# A nanobody against an antibiotic biosynthesis monooxygenase

This site asks a binder to cover hydrophobic side chains that lie among exposed charges. Glutamates and an arginine share its helices and loops with aromatic and aliphatic residues, so burying greasy surface risks stripping water from charged groups. The target is an antibiotic biosynthesis monooxygenase from an Anaerolineae bacterium, and the binder is a 115-residue nanobody. All structures and binding outcomes here are computed, and none is measured.

Target sequence: MIVIHVVVSIKPEYQAEFVSQEQKFMAAAQQMAGCRSFSLYKDVHQENTFAIYETWETSADFENYQQSDLFSQYRQSIGPMLMGEPTSNYYNAAPLTN

Starting nanobody: QVQLVESGGALVQPGGSLRLSCAASGFTSSTTAMRWYRQAPGKEREWVAGMNVIFGRTSYEDSVKGRFTISRDDARNTVYLQMNSLKPEDTAVYYCNVETFFDYWGQGTQVTVSS

Computed backbone of the complex, before any changes:
């Protein structure tokens, strides 16, 4: 299972628009092959900061998502809203509990 | 911001070797792919080699397979293209491309293969 943890900082003027567009994007991404979860979180202590958690069945499924038109369009839509590069962490993981 | 500077382009004889370097600054954990492209005079820019950074998988355009090798030095934030058995048709400006959430391109380095 591939786990991705992304931290993004969003320009103050785009906070609401980012959440709205991210929700639409997440709904579409969750229908892609191998997507197990896709969630958005707000950092309650850091202004303008969100976390995104994704889980994918296989590395191939994640790579197909990264190469998709859906992701390309997302980058174009969200890119101007960012205060800088996202911080991304990638894990190959297995659940410790059933 | 990721900034890219290519180097190592030179004039070399057929059958020779070169190693191109792409020094990256502002590198982040969001980097997903590193690629080399080339553009010969009067032609469109074409993909040459790529690396999926997350999984380490490399791929090559058919005409360079077995002759060119893409590699990375994480400690120096540098991407390389080792070019062996160079041919006149390899003459081009070579461009480094780094994909994060954004796309970044270098300004290119000239490789000329001629006797």
């Amino acid at each position: 299972m591939i786990v991705i943890h992304v931290v993004v900082s969003i320009k103050p003027e785009y906070q609401a628009e980012f959440v709205s567009q991210e929700q639409k994007f997440m709904a579409a991404a969750q229908q892609m092959a191998g997507c197990r979860s896709f969630s958005l979180y707000k950092d309650v202590h850091q202004e303008n900061t969100f976390a995104i958690y994704e889980t994918w069945e296989t590395s191939a499924d994640f790579e197909n998502y990264q190469q998709s038109d859906l992701f390309s369009q997302y980058r174009q839509s969200i890119g101007p809203m960012l205060m800088g590069e996202p911080t991304s962490n990638y894990y190959n993981a297995a659940p410790l509990t059933n | 911001q990721v900034q890219l500077v290519e180097s190592g382009g030179a004039l070399v004889q057929p059958g020779g070797s070169l190693r191109l370097s792409c020094a990256a600054s502002g590198f982040t954990s969001s980097t997903t792919a590193m690629r080399w492209y080339r553009q010969a005079p009067g032609k469109e820019r074409e993909w040459v080699a790529g690396m999926n950074v997350i999984f380490g998988r490399t791929s090559y355009e058919d005409s360079v397979k077995g002759r060119f090798t893409i590699s990375r030095d994480d400690a120096r934030n540098t991407v390389y293209l080792q070019m062996n058995s160079l041919k006149p048709e390899d003459t081009a400006v070579y461009y480094c491309n780094v994909e994060t959430f954004f796309d970044y391109w270098g300004q290119g380095t000239q490789v000329t293969v001629s006797s």

Numbering is sequential along each chain and follows no antibody scheme. Swaps always refer to the binder. At the start, its CDR1 lies by target E85 and P86, CDR2 meets the helix carrying target E63, and CDR3 spans target Y74 to P86. This sequence is the first running best.

## The loops facing E63 and R75

The first design tries F55→R/R57→G, and predicted binding drops. Binder F55 normally rests on target I2, S59, F62 and E63, while R57 forms a salt bridge with E63. The variant has no reliable pose, so it is unclear whether an arginine at 55 could inherit that bridge. The starting sequence stays.

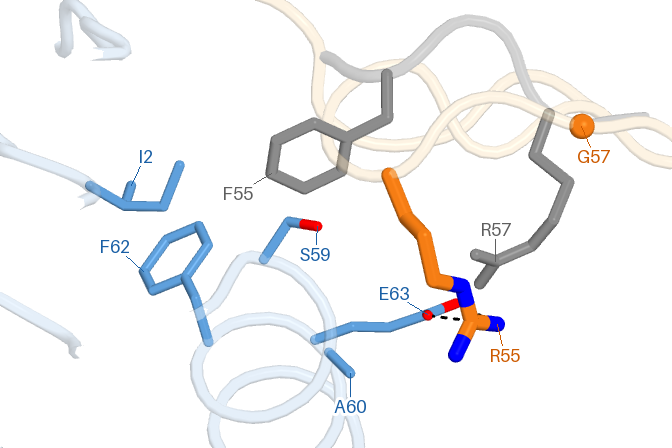
F55→R/R57→G near target F62 and E63, with old side chains in gray, new ones in orange and target residues in blue. Here and below, any dashes link polar atoms that lie close in one sampled model; some don't hold up in repeat predictions, and the text doesn't count them.

For E99→R/F102→A/Y104→F, predicted affinity declines steeply, and no placement is dependable. Binder E99 pairs with target R75, so arginine would turn attraction into repulsion. The other swaps remove the ring lying on target G79, L82 and E85, and the hydroxyl available to E85.

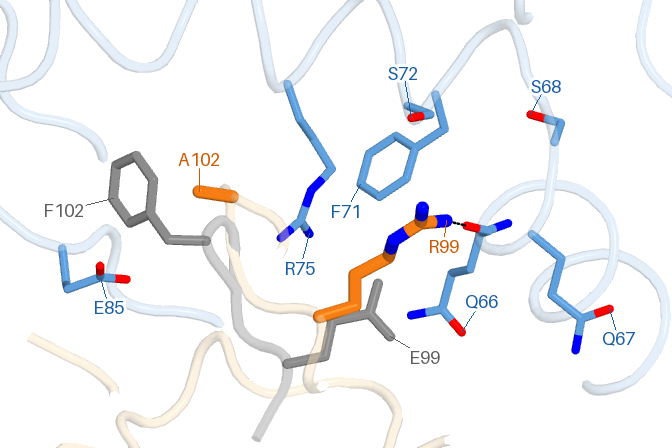
E99→R/F102→A near target R75 and E85.

With N52→T/F55→L/E99→M, the modelled hold on the target tightens greatly. Binder T52 keeps the hydrogen bond to target E63 and adds packing on E63 and Q67. L55 leaves I2 and F62 for A60, and its backbone bonds to E63. M99 still lies against target R75 but gives up the salt bridge, so that pair appears dispensable here. CDR1 also rearranges its bonds to the target backbone. No swap can be credited alone, and all three carry forward in the new running best.

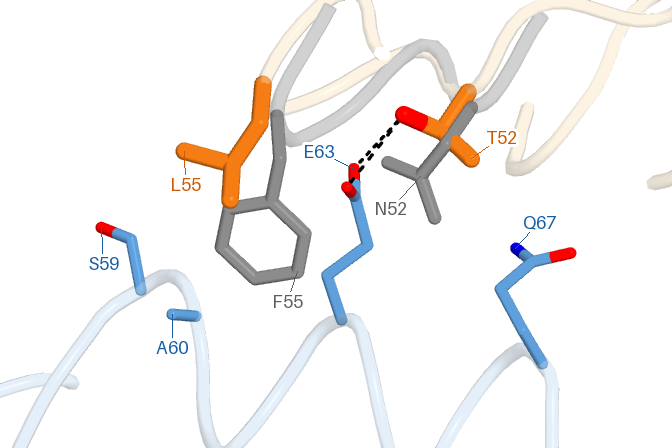
F55→L/N52→T near target A60, E63 and Q67, with the old binder laid onto the new pose.

## CDR1, CDR2 and the neighboring strand

The effect of S30→H/T100→A is favorable for predicted binding. Binder H30 trades serine's hydrogen bond to the target S88 backbone for packing on S88, and stays against Y90. A100 loses threonine's bond to target E85 and makes only glancing contact. Meanwhile, the binder's F101 backbone bonds to E85, S29 gains a bond to S88, and F102 reaches G79. A smaller residue at 100 may let CDR3 settle closer. This design becomes the running best.

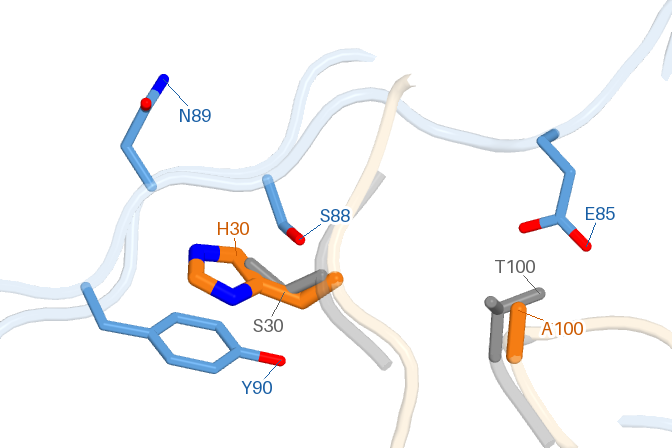
S30→H/T100→A near target E85, S88 and Y90.

The sequence containing T32→K/I54→K/R57→Y is predicted to bind much more loosely, with no well-defined complex. Binder T32 sits on target Q66, and I54 covers F62 and Y90, an aromatic surface likely to suit lysine poorly. Tyrosine also cannot reproduce R57's salt bridge to target E63.

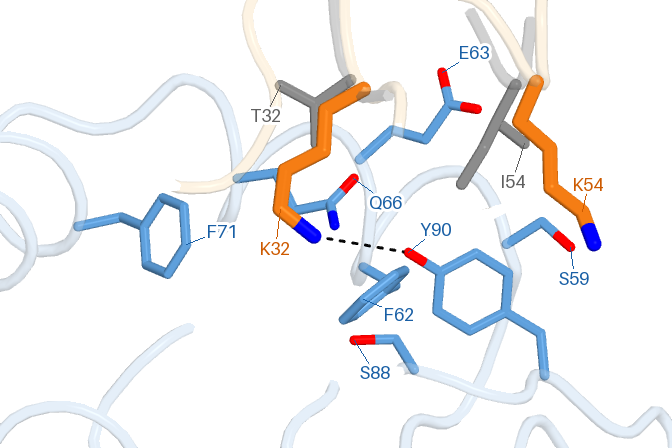
I54→K/T32→K near target F62, Q66 and Y90.

As a variant of the running best, S29→M/T32→V/I54→L is a stronger predicted binder. M29 exchanges hydrogen bonds at target P86 and S88 for packing on E85. V32 stays on Q66 without the backbone bond to Q67. L54 moves from F62 and Y90 to S59 and E63, keeping its backbone bond to E63. Binder L55 and M99 also reach target S59 and F71, respectively. Better nonpolar fit plausibly outweighs the lost bonds, and these swaps join the running best.

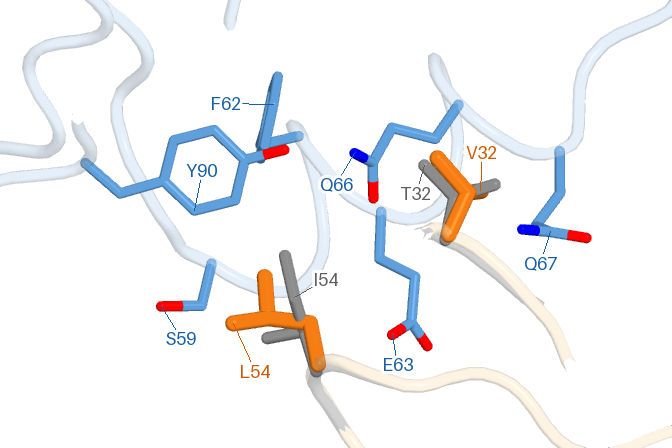
I54→L/T32→V near target S59, E63 and Q66.

## CDR3 aromatics and the E63 helix

Trying G56→N/F101→Y/D103→P sharply lowers predicted binding and leaves the pose uncertain. Binder F101 nestles among target F71, Y74, R75, I78, L82 and P86, where an added hydroxyl may lack room or a partner. Proline removes D103's salt bridge to R75 and constrains the loop. G56 only grazes target E63, though its flexibility could matter.

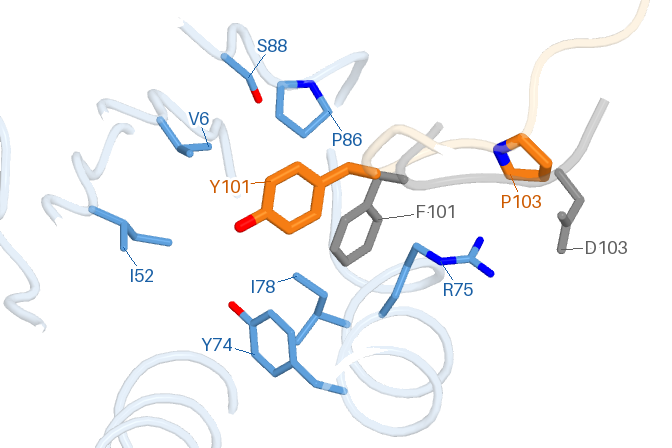
F101→Y/D103→P near target Y74, R75 and I78.

T52→I/F102→W brings a large decline in computed affinity, without a trustworthy pose. Isoleucine lacks the hydroxyl that binder T52 offers target E63. Tryptophan may fit poorly where F102 lies on target G79, L82, G84 and E85, with its backbone bonded to E85.

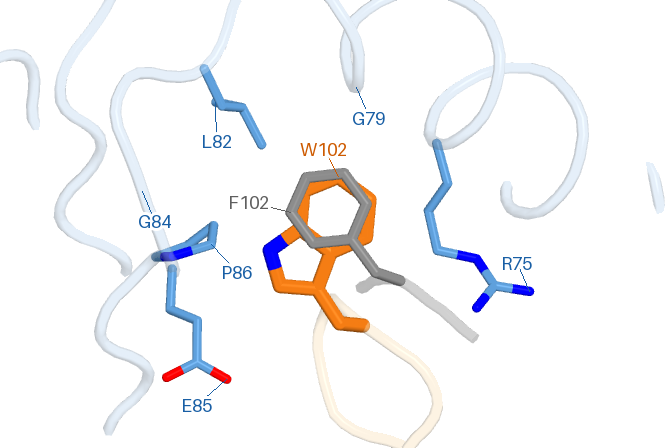
F102→W near target G79, L82, G84 and E85.

With V53→T/R57→L/F102→Y, the predicted hold loosens greatly, and the binder finds no convincing position. Binder V53 has little target contact to lose. Leucine, however, cannot replace R57's salt bridge to target E63 or its hydrogen bond to N64, and tyrosine brings a polar tip to the patch around L82.

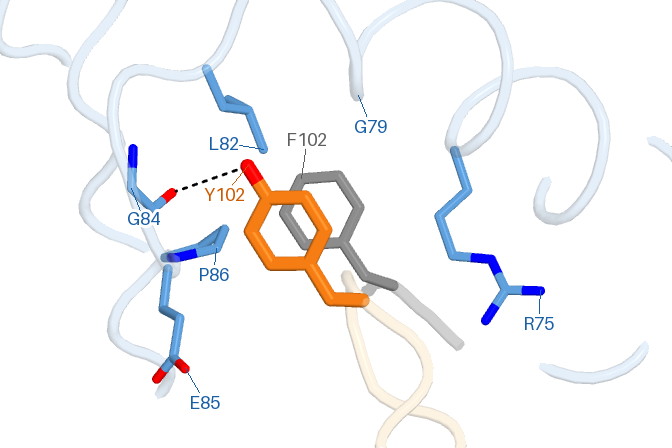
F102→Y near target G79, L82 and E85.

The effect of T52→N/M99→E/A100→S is strongly unfavorable for modelled binding. It restores the binder's original N52 and E99 and puts a hydroxyl back at 100, yet no reliable complex emerges. The packing of T52 on target E63 and Q67, and of M99 on F71 and R75, may be worth more than the added polarity.

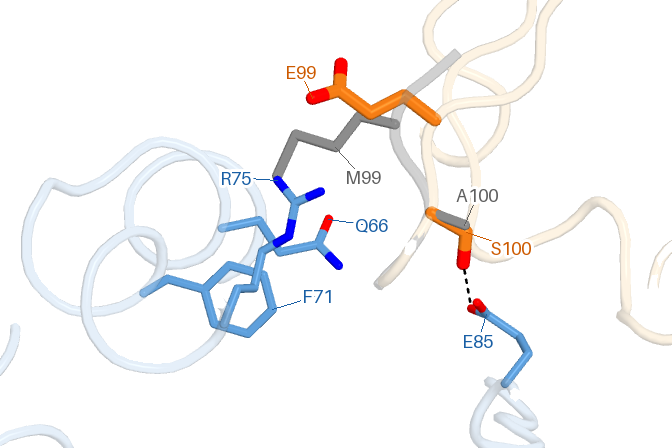
M99→E/A100→S near target F71, R75 and E85.

The sequence containing T52→S/L55→Y/A100→Y is expected to bind far more loosely, and its placement is unresolved. Serine keeps a hydroxyl for target E63 but loses threonine's methyl. Large rings replace binder L55, which fits against target S59, A60 and E63, and A100, which just brushes R75 and E85. Crowding is a possible cause.

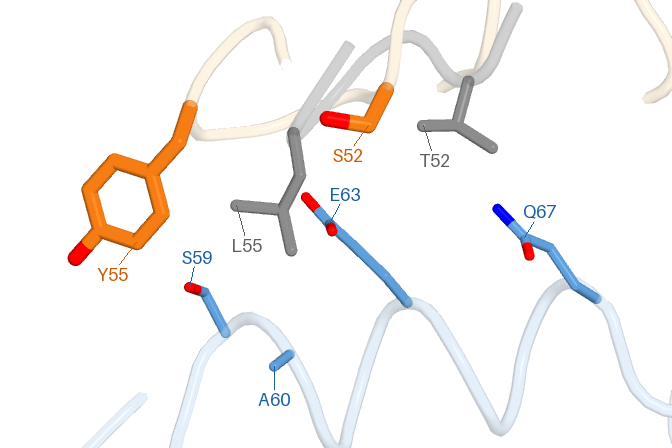
L55→Y/T52→S near target S59, A60, E63 and Q67.

## The loop around E85

As a variant of the running best, F102→R/Y104→R is a much weaker predicted binder, with no settled pose. Both binder rings lie against target E85, and Y104 hydrogen-bonds to it. Arginines could pair with that glutamate, but opposite charge does not appear to make up for the aromatic surface removed.

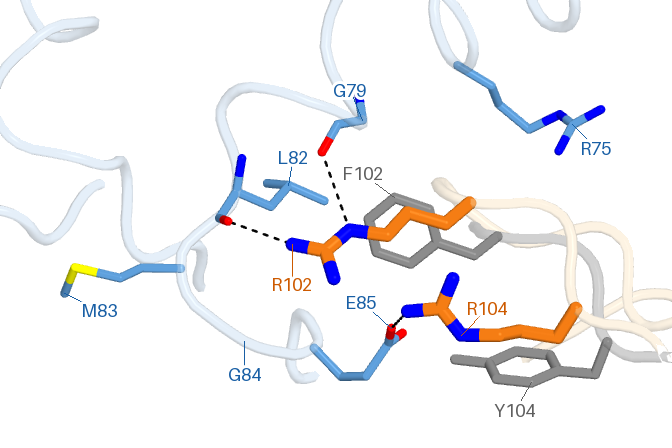
F102→R/Y104→R near target L82, G84 and E85.

Trying F102→L/Y104→P cuts predicted binding sharply. Binder L102 preserves most of phenylalanine's contacts, losing target G79, while P104 makes no lasting contact in place of tyrosine's bond and packing at E85. The change reaches other loops: binder M29 and H30 lose their packing as T31, V53 and L54 engage target Y90. Losing Y104 may let the nanobody shift.

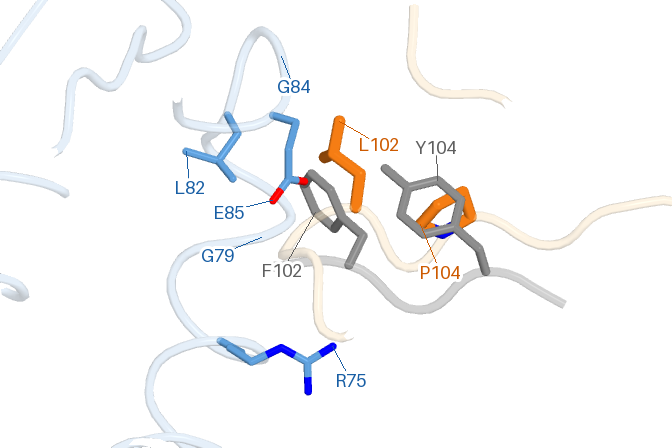
F102→L/Y104→P near target G79, L82 and E85.

## CDR1 and the surface around R75

For H30→F/A33→D, predicted affinity falls far below the running best. Binder F30 merely skims target Y90, where histidine packs on both S88 and Y90. D33, like alanine, hardly reaches target Q67, so its charge gains no evident partner. Binder M29 and V32 also lose their packing. Binder R35 no longer sits close to target R75, but any relief from repulsion seems insufficient.

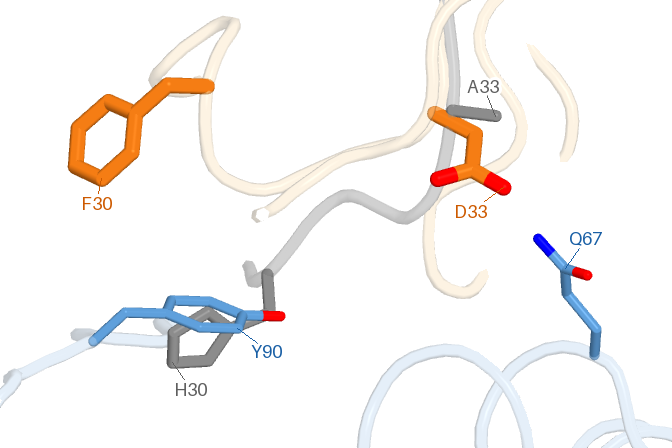
H30→F/A33→D near target Q67 and Y90, with the old binder laid onto the new pose.

With V32→L/L55→T/F101→Q, the modelled hold loosens greatly. Binder L32 moves from target Q66 to F71, and T55 gains a hydrogen bond to E63 while leaving A60. Q101 adds a bond to the R75 backbone but abandons F71, Y74 and I78. The new polar contacts probably cannot repay that loss of hydrophobic burial.

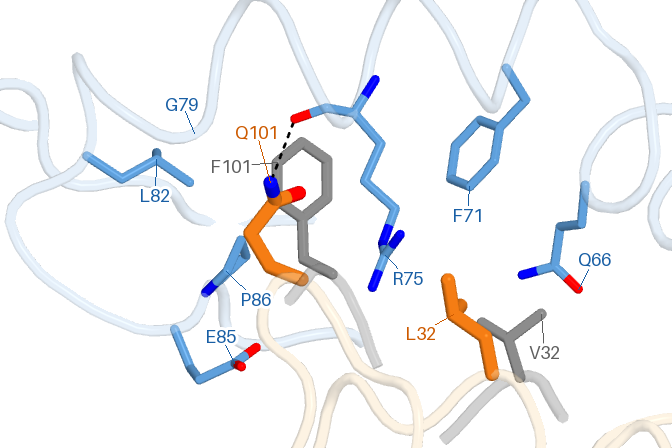
F101→Q/V32→L near target Q66, F71, R75 and P86.

The effect of V32→F/T52→S/Y104→L is heavily unfavorable for predicted binding, and no clear pose results. Phenylalanine adds bulk where binder V32 meets target Q66, serine trims the side chain lying on E63 and Q67, and leucine cannot supply Y104's hydrogen bond to E85.

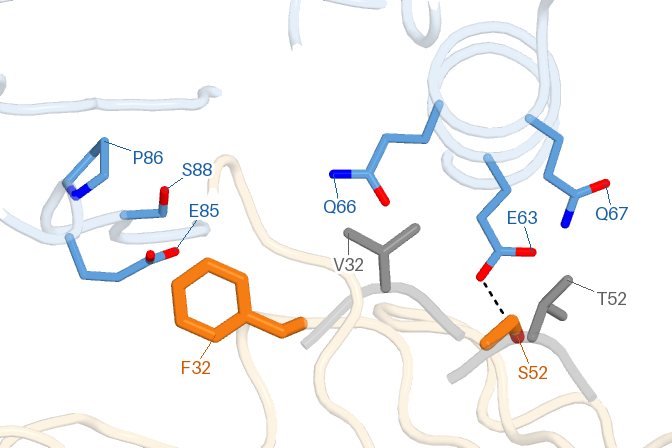
T52→S/V32→F near target E63, Q66 and Q67.

The sequence containing L55→V/R57→Y/F101→Y is predicted to bind much more loosely, again without a dependable placement. Valine shortens the binder's reach toward target S59 and A60. The tyrosines remove the salt bridge to E63 and add a hydroxyl near Y74 and I78. Each tyrosine also appears in an earlier weak design, but never alone.

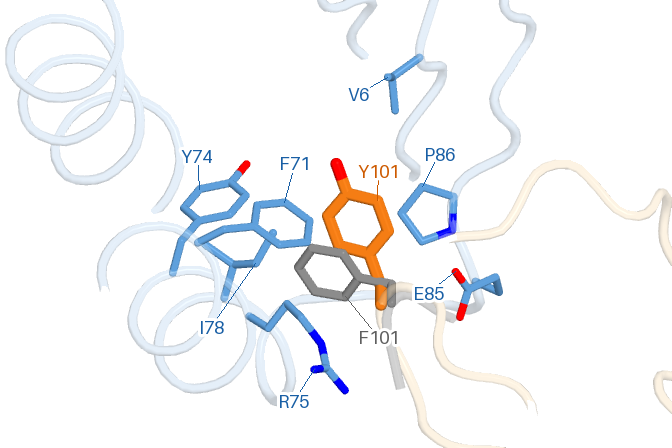
F101→Y near target F71, Y74, I78 and P86.

As a variant of the running best, M99→D/F101→W is a far weaker computed binder. Binder D99 gains a salt bridge with target R75 but loses methionine's packing on F71 and R75. W101 touches the same residues as phenylalanine, yet its backbone bonds to R75 and E85 disappear, while binder A100 picks up one to R75. The larger ring may displace the loop.

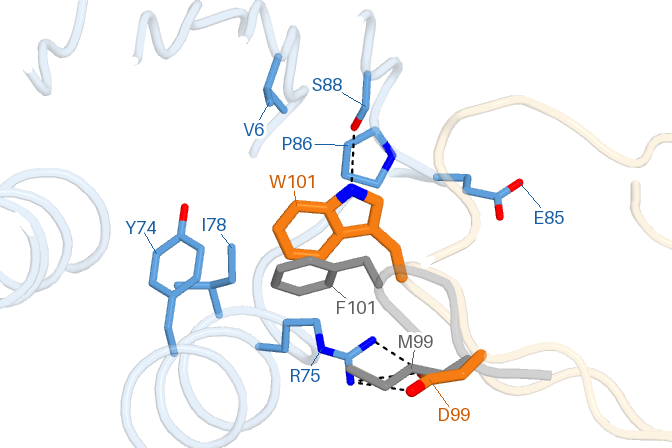
F101→W/M99→D near target Y74, R75, I78 and E85.

Trying L55→V/M99→E/F102→T lowers predicted binding steeply and leaves the complex ill-defined. The swaps cut nonpolar surface facing target S59 and A60, F71 and R75, and the loop around L82. As in the other designs that return an acid to binder position 99, the chance to pair with R75 brings no rescue.

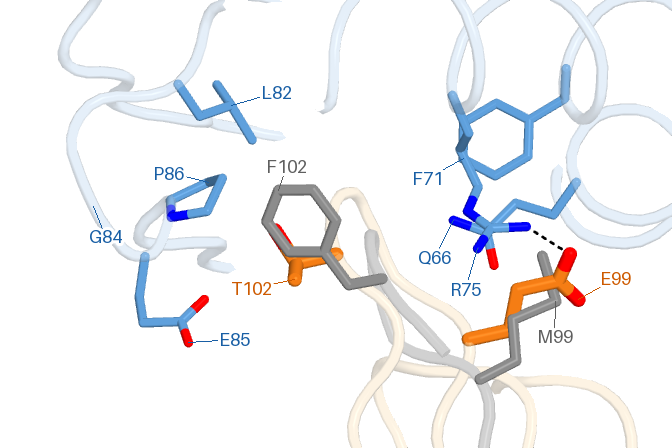
F102→T/M99→E near target F71, R75, L82 and E85.

## The whole interface

The best design overall combines S29→M/S30→H/T32→V/N52→T/I54→L/F55→L/E99→M/T100→A. It is predicted to bind far better than the start, with a confidently modelled interface.

Final nanobody: QVQLVESGGALVQPGGSLRLSCAASGFTMHTVAMRWYRQAPGKEREWVAGMTVLLGRTSYEDSVKGRFTISRDDARNTVYLQMNSLKPEDTAVYYCNVMAFFDYWGQGTQVTVSS

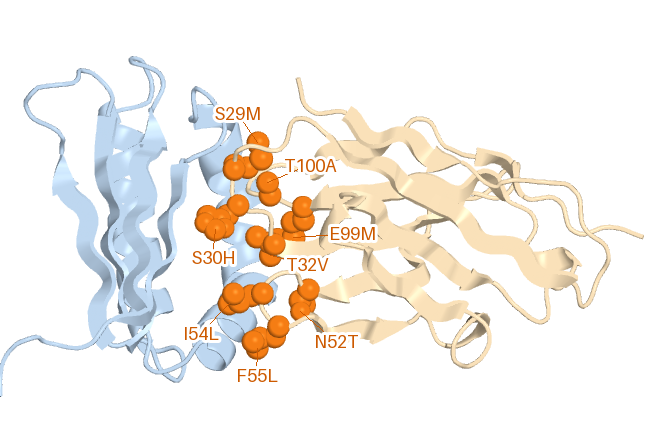
The final complex, with the target in pale blue, the binder in pale orange and side chains that differ from the start as orange spheres.

Swaps always come in groups, so preferences at single positions are inferences. In CDR3, the predictions favor binder F101 in the hydrophobic patch around target Y74 and I78, F102 along the L82 loop, and Y104 bonded to E85. Around target R75, they favor neutral, flexible M99, small A100, and D103 for the salt bridge.

In CDR2, they favor surrounding target E63 with binder T52's hydroxyl, R57's positive charge and the backbones of leucines 54 and 55. In CDR1, they favor M29 against target E85, H30 on S88 and Y90, and compact V32 on Q66.

The predictions argue against enlarging, shrinking or adding polarity to the CDR3 phenylalanines, replacing R57 or Y104, putting proline at 103 or 104, and returning an acid to 99. Above all, they favor keeping close nonpolar packing over trading it for another hydrogen bond or charge pair.